# A nanobody against a Micromonospora anti-anti-sigma factor

The target was an anti-anti-sigma regulatory factor from Micromonospora, possibly a single domain of that protein.

Target sequence: MTPPPPPRRLALVEVRIDEDDLHQLRETRACLDRLLALRPGRVEVDLSGCRRLDLAALHLLRDVHRRLAEVRAVLAVRAADPEVRRSLRAAGLEPSLPAPADQEGRVR

Its site combined a strand, Leu12 to Ile17, with a neighbouring helical surface that included Thr28, Cys31, Arg34, Leu35 and Leu38. The binder was a 121-residue nanobody that met this site through CDR3 and parts of its framework.

Starting nanobody: QVQLVESGGGLVQPGGSLRLSCAASGITISINTGGWYRQAPGKQRELVARSTPGGSTEYADSVKGRFTISRDNDKSTVYLQMNSLKPEDTAVYYCNIELPFPGSSLQVDSWGQGTQVTVSS

Backbone model:
């Protein structure tokens, strides 16, 4: 009797984008294009290192969101700065909140 | 589609051994840094072992001499052999593959969902 196969798992890909990366948007877009070509099931973009997003950065994120949705994959965006979070909401990209932390740190 | 699947966890007595496997699909691991991290309840995730394509390995001090990372590029699989297990090794173990993109400064990681290791009498 063979055991049942383990449940399928979609890979989580995390991408950290900081303000230096946003100042080099051509290179950042090229990297994201190559990442999407790998067909990930879920991409989490961490914007915790950003204090603002200009319109070009928001357009890039919306494009990534659309392209992932077309193949039934998920984009999730994390951000802590209030202005970044407001910009994301205005663009239809509801940001995740940081998980509550206790004295011993974080749980995933 | 990119997928990392961990297996090989379980319940084991102190002094025992387990071998964790991380099967990668959609990624060519022969060109990627791969590793294992663990997270115990209430603690931050920590590096356990890392292996580069060039053959360098890194281990947390707490596991040196007991754990060995290896890879099989033909099977796109990264392994962690865990010997002389202790109760403090109890955690969820996560596979991680770093995805270097030449010409990019972006940090891109691929993570599995984790496999539980419990070391108890």
């Amino acid at each position: 009797m063979t055991p049942p196969p383990p449940p399928r798992r979609l890979a989580l890909v995390e991408v950290r984008i900081d303000e230096d990366d946003l100042h080099q948007l051509r290179e950042t877009r090229a990297c994201l294009d190559r990442l999407l070509a790998l067909r990930p099931g879920r991409v989490e973009v961490d914007l915790s290192g950003c204090r603002r997003l200009d319109l070009a950065a928001l357009h890039l994120l919306r494009d990534v969101h659309r392209r992932l949705a077309e193949v039934r994959a998920v984009l999730a965006v994390r951000a802590a700065d209030p202005e970044v979070r407001r910009s994301l909401r205005a663009a239809g990209l509801e940001p995740s909140l940081p998980a509550p932390a206790d004295q011993e740190g974080r749980v995933r | 589609q990119v997928q990392l699947v961990e297996s090989g966890g379980g319940l084991v007595q102190p002094g025992g051994s387990l071998r964790l496997s991380c099967a990668a699909s959609g990624i060519t691991i022969s060109i990627n840094t791969g590793g294992w991290y663990r997270q115990a309840p209430g603690k931050q995730r920590e590096l356990v072992a890392r292996s580069t394509p060039g053959g360098s390995t890194e281990y947390a001090d707490s596991v040196k001499g007991r754990f060995t990372i290896s890879r099989d590029n033909d099977k796109s699989t990264v392994y962690l052999q865990m010997n002389s297990l202790k109760p403090e090794d109890t955690a969820v173990y996560y596979c991680n593959i770093e995805l270097p993109f030449p010409g990019s400064s972006l940090q891109v990681d691929s993570w599995g969902q984790g496999t539980q290791v419990t070391v108890s009498s």

Residues are numbered sequentially along each chain, not by an antibody scheme. All structures and changes in binding came from computation, not measurement. Each round made substitutions in the best nanobody so far, called the reference, and was compared with it.

## CDR3 along the target strand

Round 1 combined G34V in CDR1 with Q107K in CDR3, and the modelled interaction grew stronger. Position 34 had no steady target contact either way. Lys107 kept the backbone hydrogen bond to target Arg16 but traded glutamine's additional hydrogen bond for packing, and it lay near the like charge of target Arg108. Framework Gln3 and Gln44 also gained contacts. Neither substitution could be credited alone, and both entered the reference.

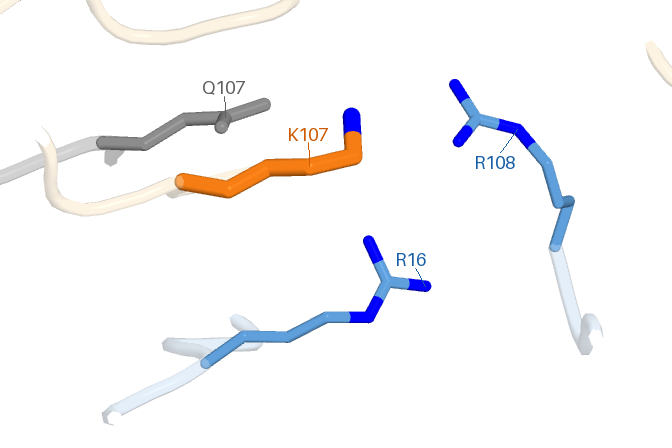
Q107K is shown with target Arg16 and Arg108, with the old side chain gray, the new one orange and target residues blue. Throughout, dashed lines are the polar contacts of just the one model drawn; some don't hold up in repeat predictions, and the text doesn't count them.

Round 2 tried V108I with D109S, which weakened the modelled interaction. Val108 had rested against target Val15 and Leu35, whereas isoleucine reached only Val15. Ser109 preserved aspartate's backbone hydrogen bond to target Glu14 but removed a negative charge near target Arg16. Framework Gln44 and Trp111 lost contacts too, and the pair was dropped.

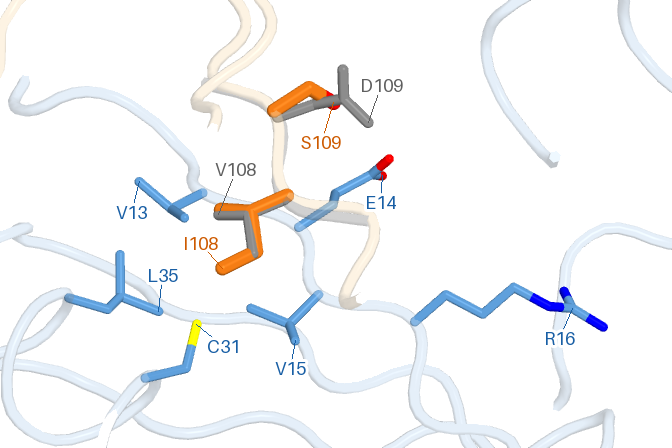
V108I and D109S appear with target Val13, Glu14, Val15, Arg16, Cys31 and Leu35.

In round 3, V108I alone strengthened the modelled interaction and was carried forward. Isoleucine again touched target Val15 without Leu35, so the contacts did not explain the gain, though its extra carbon may have suited this hydrophobic surface. The comparison did point to D109S as the costly half of round 2.

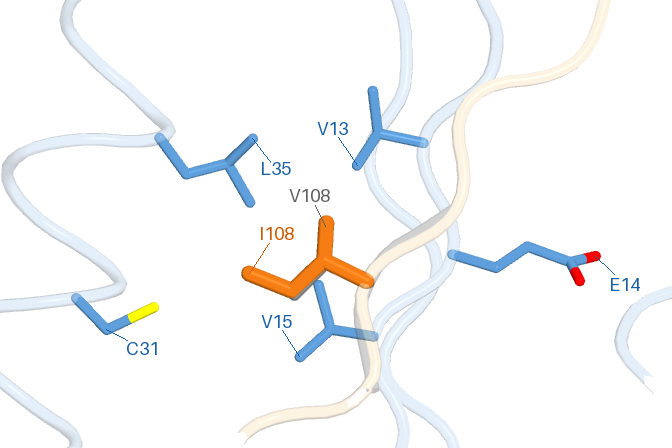
V108I is shown among target Val13, Glu14, Val15, Cys31 and Leu35.

## CDR3 across the helix and strand

Round 4 introduced G103L and S104Y, and the modelled interaction became far weaker. Gly103 had just grazed target Glu27, and Ser104 had leaned on Cys31. The variant could not be placed on the target with confidence. Two bulky residues may have crowded the helix, or the loop may have needed glycine's flexibility. The reference stayed.

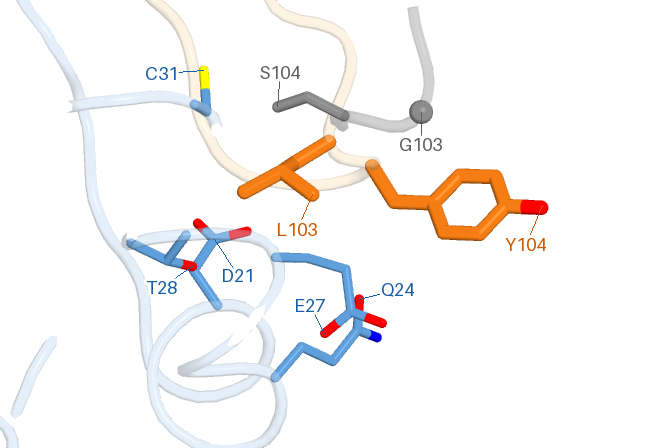
G103L and S104Y are laid onto the earlier design's pose beside target Asp21, Gln24, Glu27, Thr28 and Cys31.

Round 5, L99M with I108H, also left the modelled interaction much weaker. Position 99 moved its contact from target Val13 to Leu38. His108 touched target Val13 and Leu35 as well as Val15, while the nanobody's Ser104 lost Cys31. A polar ring may have been a poor match for these nonpolar partners, though the methionine could also have contributed. Neither was kept.

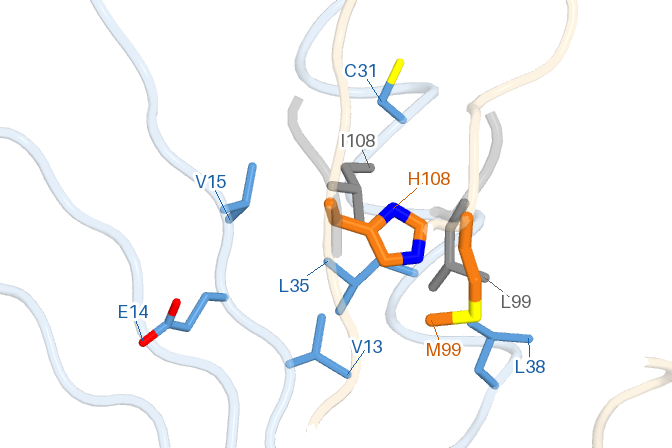
I108H and L99M are drawn with target Val13, Glu14, Val15, Cys31, Leu35 and Leu38.

With F101Y in round 6, the modelled interaction weakened. Phe101 had spread across target Cys31, Arg34, Leu35 and Leu38, but tyrosine held only the first two. Its hydroxyl was probably unwelcome beside the leucines, which have no side-chain partner for a hydrogen bond. Phenylalanine remained.

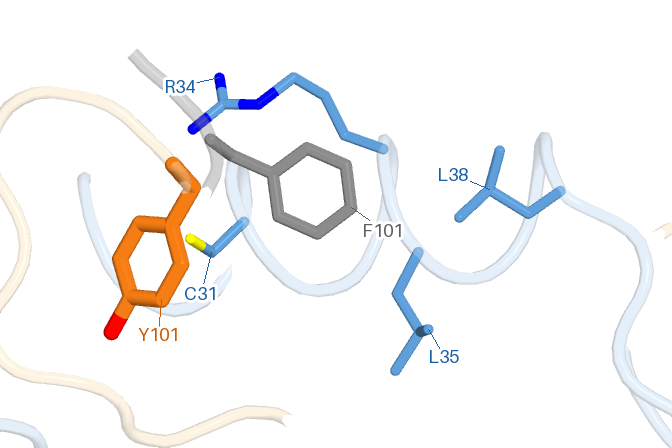
F101Y appears against target Cys31, Arg34, Leu35 and Leu38.

Round 7 paired L99I with S104R, and the modelled interaction lost much of its strength. Arg104 gave up serine's contact with target Cys31 for a hydrogen bond to Gln24 and a salt bridge with Glu27. Ile99 lost leucine's contact with target Val13 and only brushed Leu38. New polar bonds at an exposed edge compete with water, and may not have repaid the lost packing. The pair was set aside.

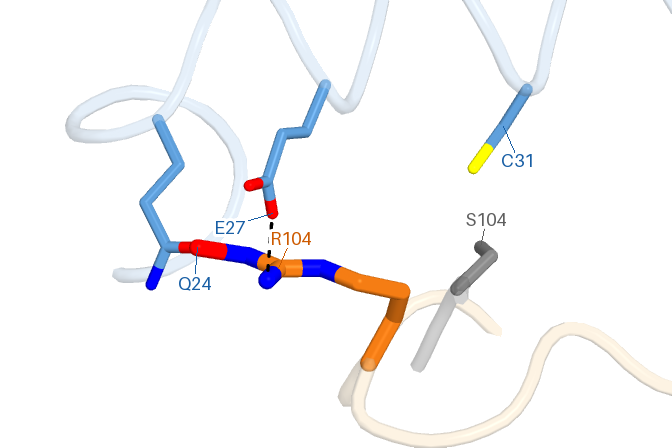
S104R is shown near target Gln24, Glu27 and Cys31.

In round 8, S110R alone made the modelled interaction far weaker and was discarded. Ser110 had made only glancing contact with target Ala11, Leu12 and Val13, yet the arginine variant had no reliable binding pose. The site lay between Asp109 and Trp111, nanobody residues that both bonded to the target strand's backbone. A long, charged side chain probably could not fit there.

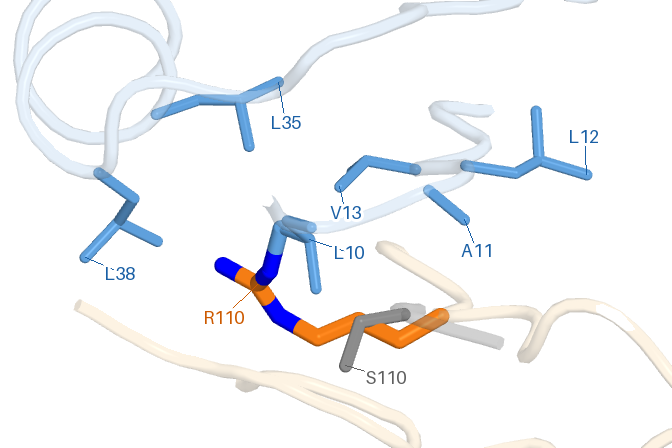
S110R is drawn with target Leu10, Ala11, Leu12, Val13, Leu35 and Leu38.

Round 9 brought K107R and the reversion I108V, giving a weaker modelled interaction. Arg107 retained the backbone bond to target Arg16 but pressed its positive side chain against that residue. Val108 recovered contact with target Leu35. Since round 3 had favored isoleucine, the reversion might have accounted for the loss, with or without charge repulsion. The reference was unchanged.

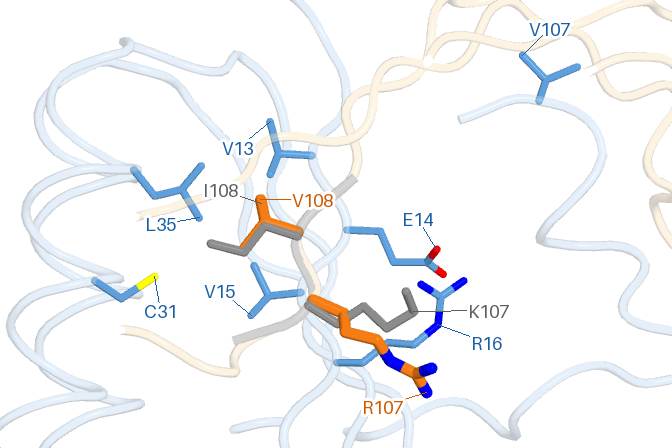
I108V and K107R appear with target Val13, Glu14, Val15, Arg16, Cys31, Leu35 and Val107.

## CDR2 and the start of CDR3

Round 10 placed S56I in CDR2, and the modelled interaction held about level. Neither serine nor isoleucine steadily touched the target, so the added hydrophobic surface apparently had nothing to cover. It was not adopted.

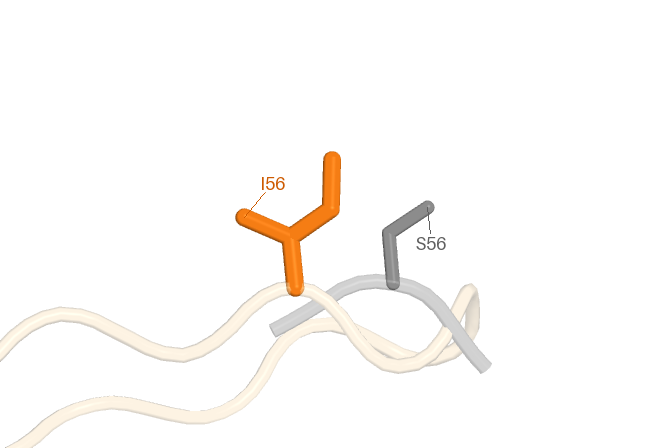
S56I is shown with no target residue close enough to draw.

E98Q and P100K came together in round 11, and the modelled interaction became stronger. Neither position had a lasting target contact before or after. Further along CDR3, however, Leu106 gained target Leu32 and Ile108 gained target Leu35. Replacing a rigid proline, or changing the loop's charge, may have let these residues settle more closely. Both substitutions joined the reference, their separate effects unknown.

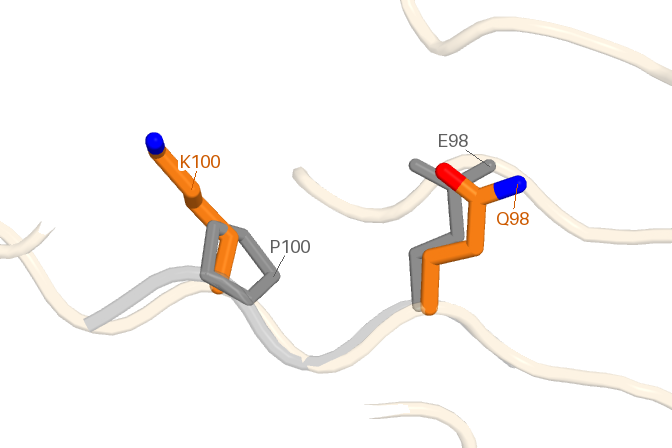
E98Q and P100K are shown with no target residue near enough to appear.

## The hydrophobic patch and its edges

Round 12 tested G26T in CDR1 with L99F, and the modelled interaction weakened. Leu99 by then only skimmed target Leu35 and Leu38, and phenylalanine sat more firmly on Leu38. But Thr26 lost glycine's faint contact with that residue, the nanobody's Ile27 also left it, and Val2 left target Pro40. Either larger side chain might have displaced these neighbours. Neither was retained.

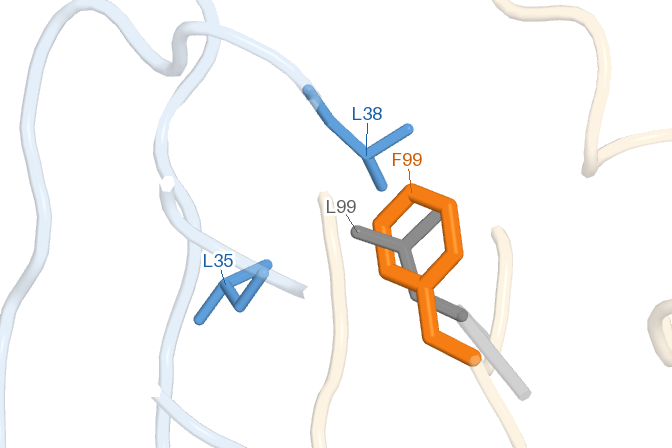
L99F is drawn beside target Leu35 and Leu38.

For R50L with F101W in round 13, the modelled interaction was again weaker. Position 50, in CDR2, stayed clear of the target. Trp101 covered the same helix residues as phenylalanine, but the nanobody's Ile108 lost target Leu35. The larger ring may have interfered there, although an indirect effect of R50L could not be excluded. The reference stood.

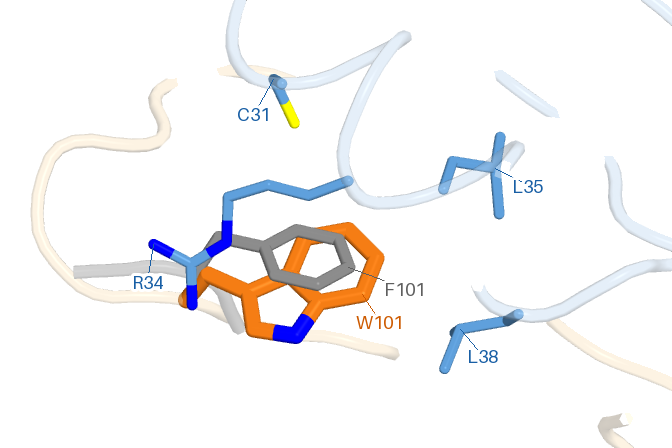
F101W is shown with target Cys31, Arg34, Leu35 and Leu38.

Round 14 joined L99Y to L106V and reduced the strength of the modelled interaction. Leu106 had spanned strand and helix, touching target Val15, Asp21, Thr28, Cys31 and Leu32. The shorter valine kept only Asp21 and Cys31. Tyr99 offered just light contact with target Val13, Leu35 and Leu38, and the nanobody's Val2, Ile27 and Ser104 all lost packing. That thinner interface plausibly explained the result, and the pair was dropped.

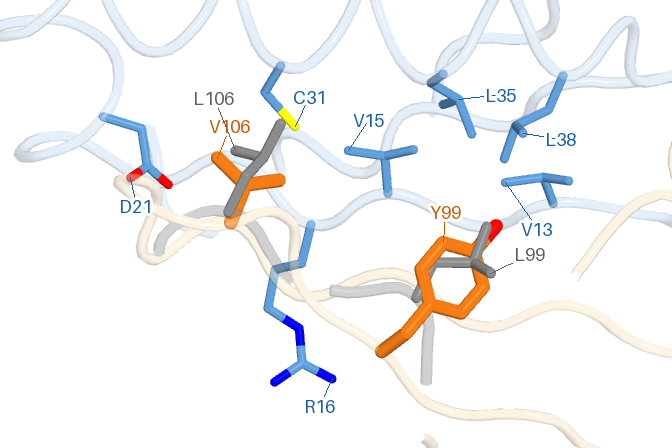
L106V and L99Y appear with target Val13, Val15, Arg16, Asp21, Cys31, Leu35 and Leu38.

When round 15 combined L106V with D109I, the modelled interaction became much weaker. Val106 again missed target Val15 and Leu32. Ile109 kept the backbone bond to target Glu14 but could not make the salt bridge that Asp109 formed with Arg16 in this reference. Framework Val2 also lost its backbone bond to target Ala11. Both substitutions could have contributed, and neither went forward.

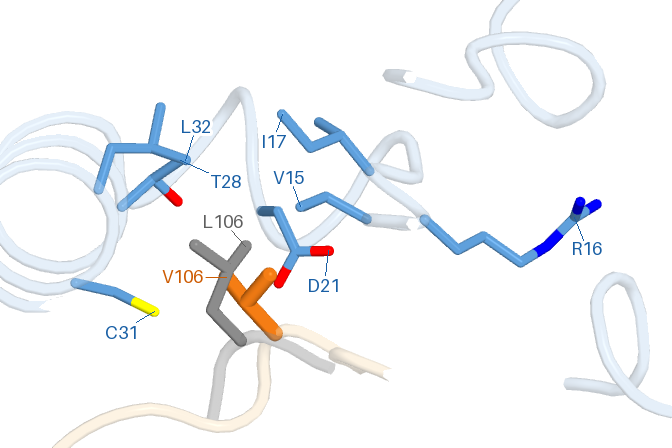
L106V is drawn among target Val15, Arg16, Ile17, Asp21, Thr28, Cys31 and Leu32.

Round 16 made the single substitution L99E, and the modelled interaction weakened sharply. Where leucine had grazed target Leu35 and Leu38, glutamate grazed only Leu38. The pose shifted, with the nanobody's Ile27 losing target Leu38 and Ile108 losing Leu35. A carboxylate was probably costly to shield from water in this nonpolar setting. Leucine stayed.

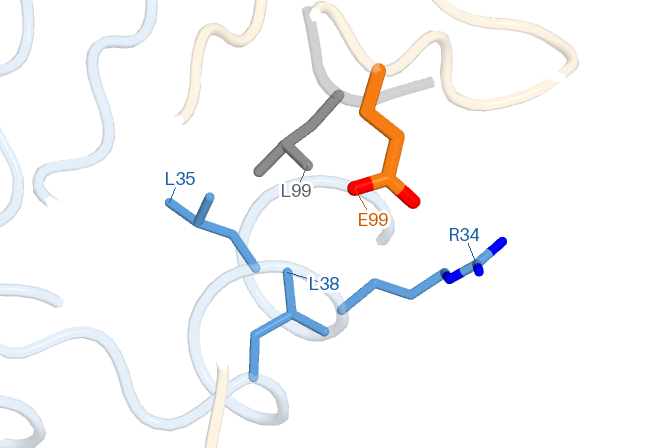
L99E is shown near target Arg34, Leu35 and Leu38.

## CDR1, CDR2 and the CDR3 contact face

Round 17 put T28D in CDR1 and E58D in CDR2, leaving the modelled interaction essentially unchanged. Neither position made steady target contact in either form. The nanobody's Ile27 lost target Leu38 at no evident net cost, and the reference remained as it was.

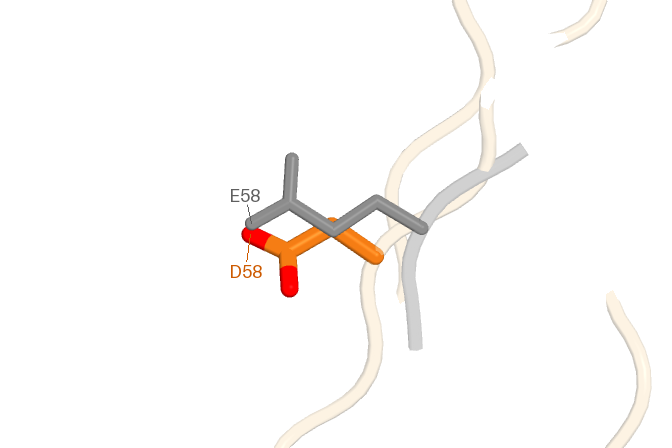
E58D is shown with no target residue within drawing range.

A far weaker modelled interaction followed L99Y and S104L in round 18. Tyr99 settled on target Leu38, which leucine had only skimmed, and Leu104 added target Ala30 to serine's contact with Cys31. Framework Val2 lost target Pro40. The contacts did little to explain so large a loss, though extra bulk may have strained the loop. Both were discarded.

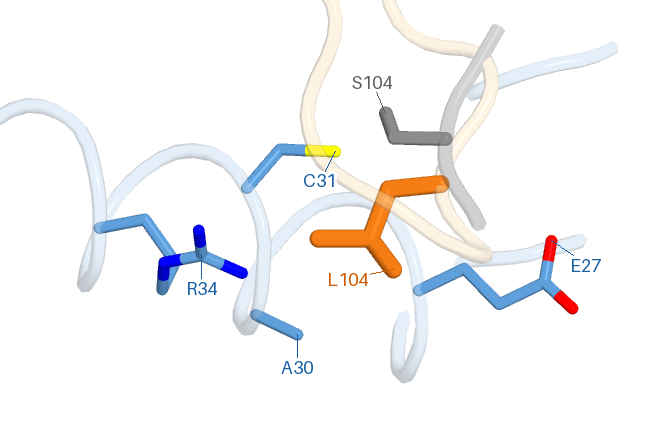
S104L appears with target Glu27, Ala30, Cys31 and Arg34.

Round 19 paired F101W with D109N, and the modelled interaction got weaker. Tryptophan kept phenylalanine's helix contacts, but the nanobody's Ile108 lost target Leu35, as in round 13. Asn109 preserved the backbone bond to target Glu14 and lost the salt bridge with Arg16. Asparagine is close to aspartate in shape, so charge may have mattered, although the tryptophan shared the suspicion. Neither was kept.

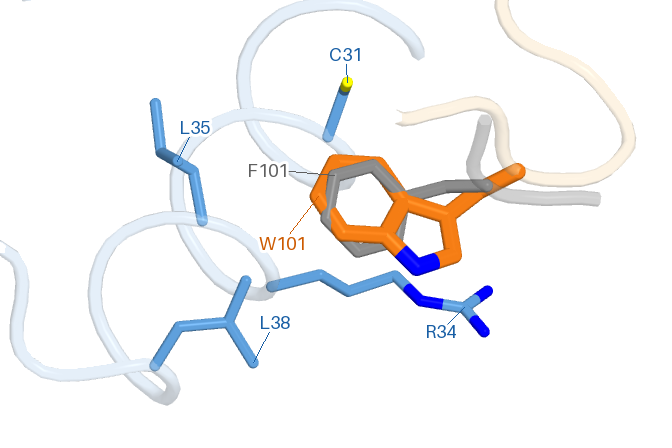
F101W is drawn against target Cys31, Arg34, Leu35 and Leu38.

## The whole interface

The best design was the reference from round 11, carrying G34V, E98Q, P100K, Q107K and V108I. Its modelled interaction was far stronger than that of the starting nanobody, and its interface was predicted with confidence.

Final nanobody: QVQLVESGGGLVQPGGSLRLSCAASGITISINTVGWYRQAPGKQRELVARSTPGGSTEYADSVKGRFTISRDNDKSTVYLQMNSLKPEDTAVYYCNIQLKFPGSSLKIDSWGQGTQVTVSS

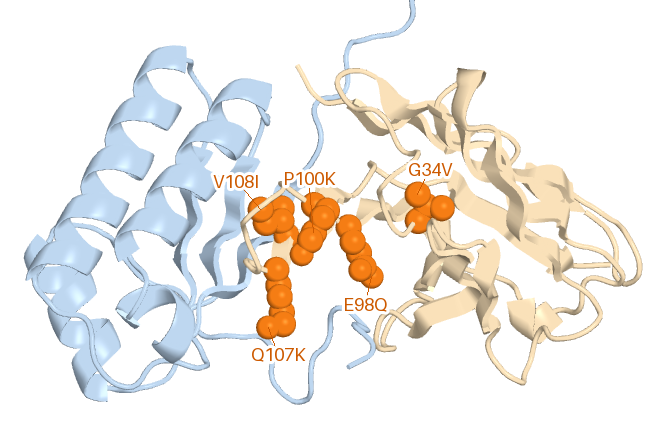
The final complex shows the target in pale blue and the nanobody in pale orange, with side chains that differ from the start as orange spheres.

The predictions favored a binder that paired with the target's strand while covering the nonpolar surface beside it. Backbone hydrogen bonds ran from the nanobody's Lys107, Asp109 and Trp111 to target Arg16, Glu14 and Leu12, and from Val2 to target Ala11 and Leu38. Salt bridges linked Asp109 to target Arg16 and framework Arg45 to target Glu14. Every variant that gave up the acid at 109 fared worse.

For packing, the predictions favored phenylalanine at nanobody position 101, over the helix, leucine at 106, long enough to reach target Val15 and Leu32, and isoleucine at 108, against Val15 and Leu35. They also favored keeping leucine at 99 and small residues at 103, 104 and 110, although much of this evidence came from paired substitutions.

The clearest things to avoid, on these predictions, were an acid at 99, a hydroxyl on the ring at 101 and a long, charged side chain at 110. Added contacts often came with a weaker modelled interaction, so the models appeared to reward side chains that fitted without disturbing their neighbours.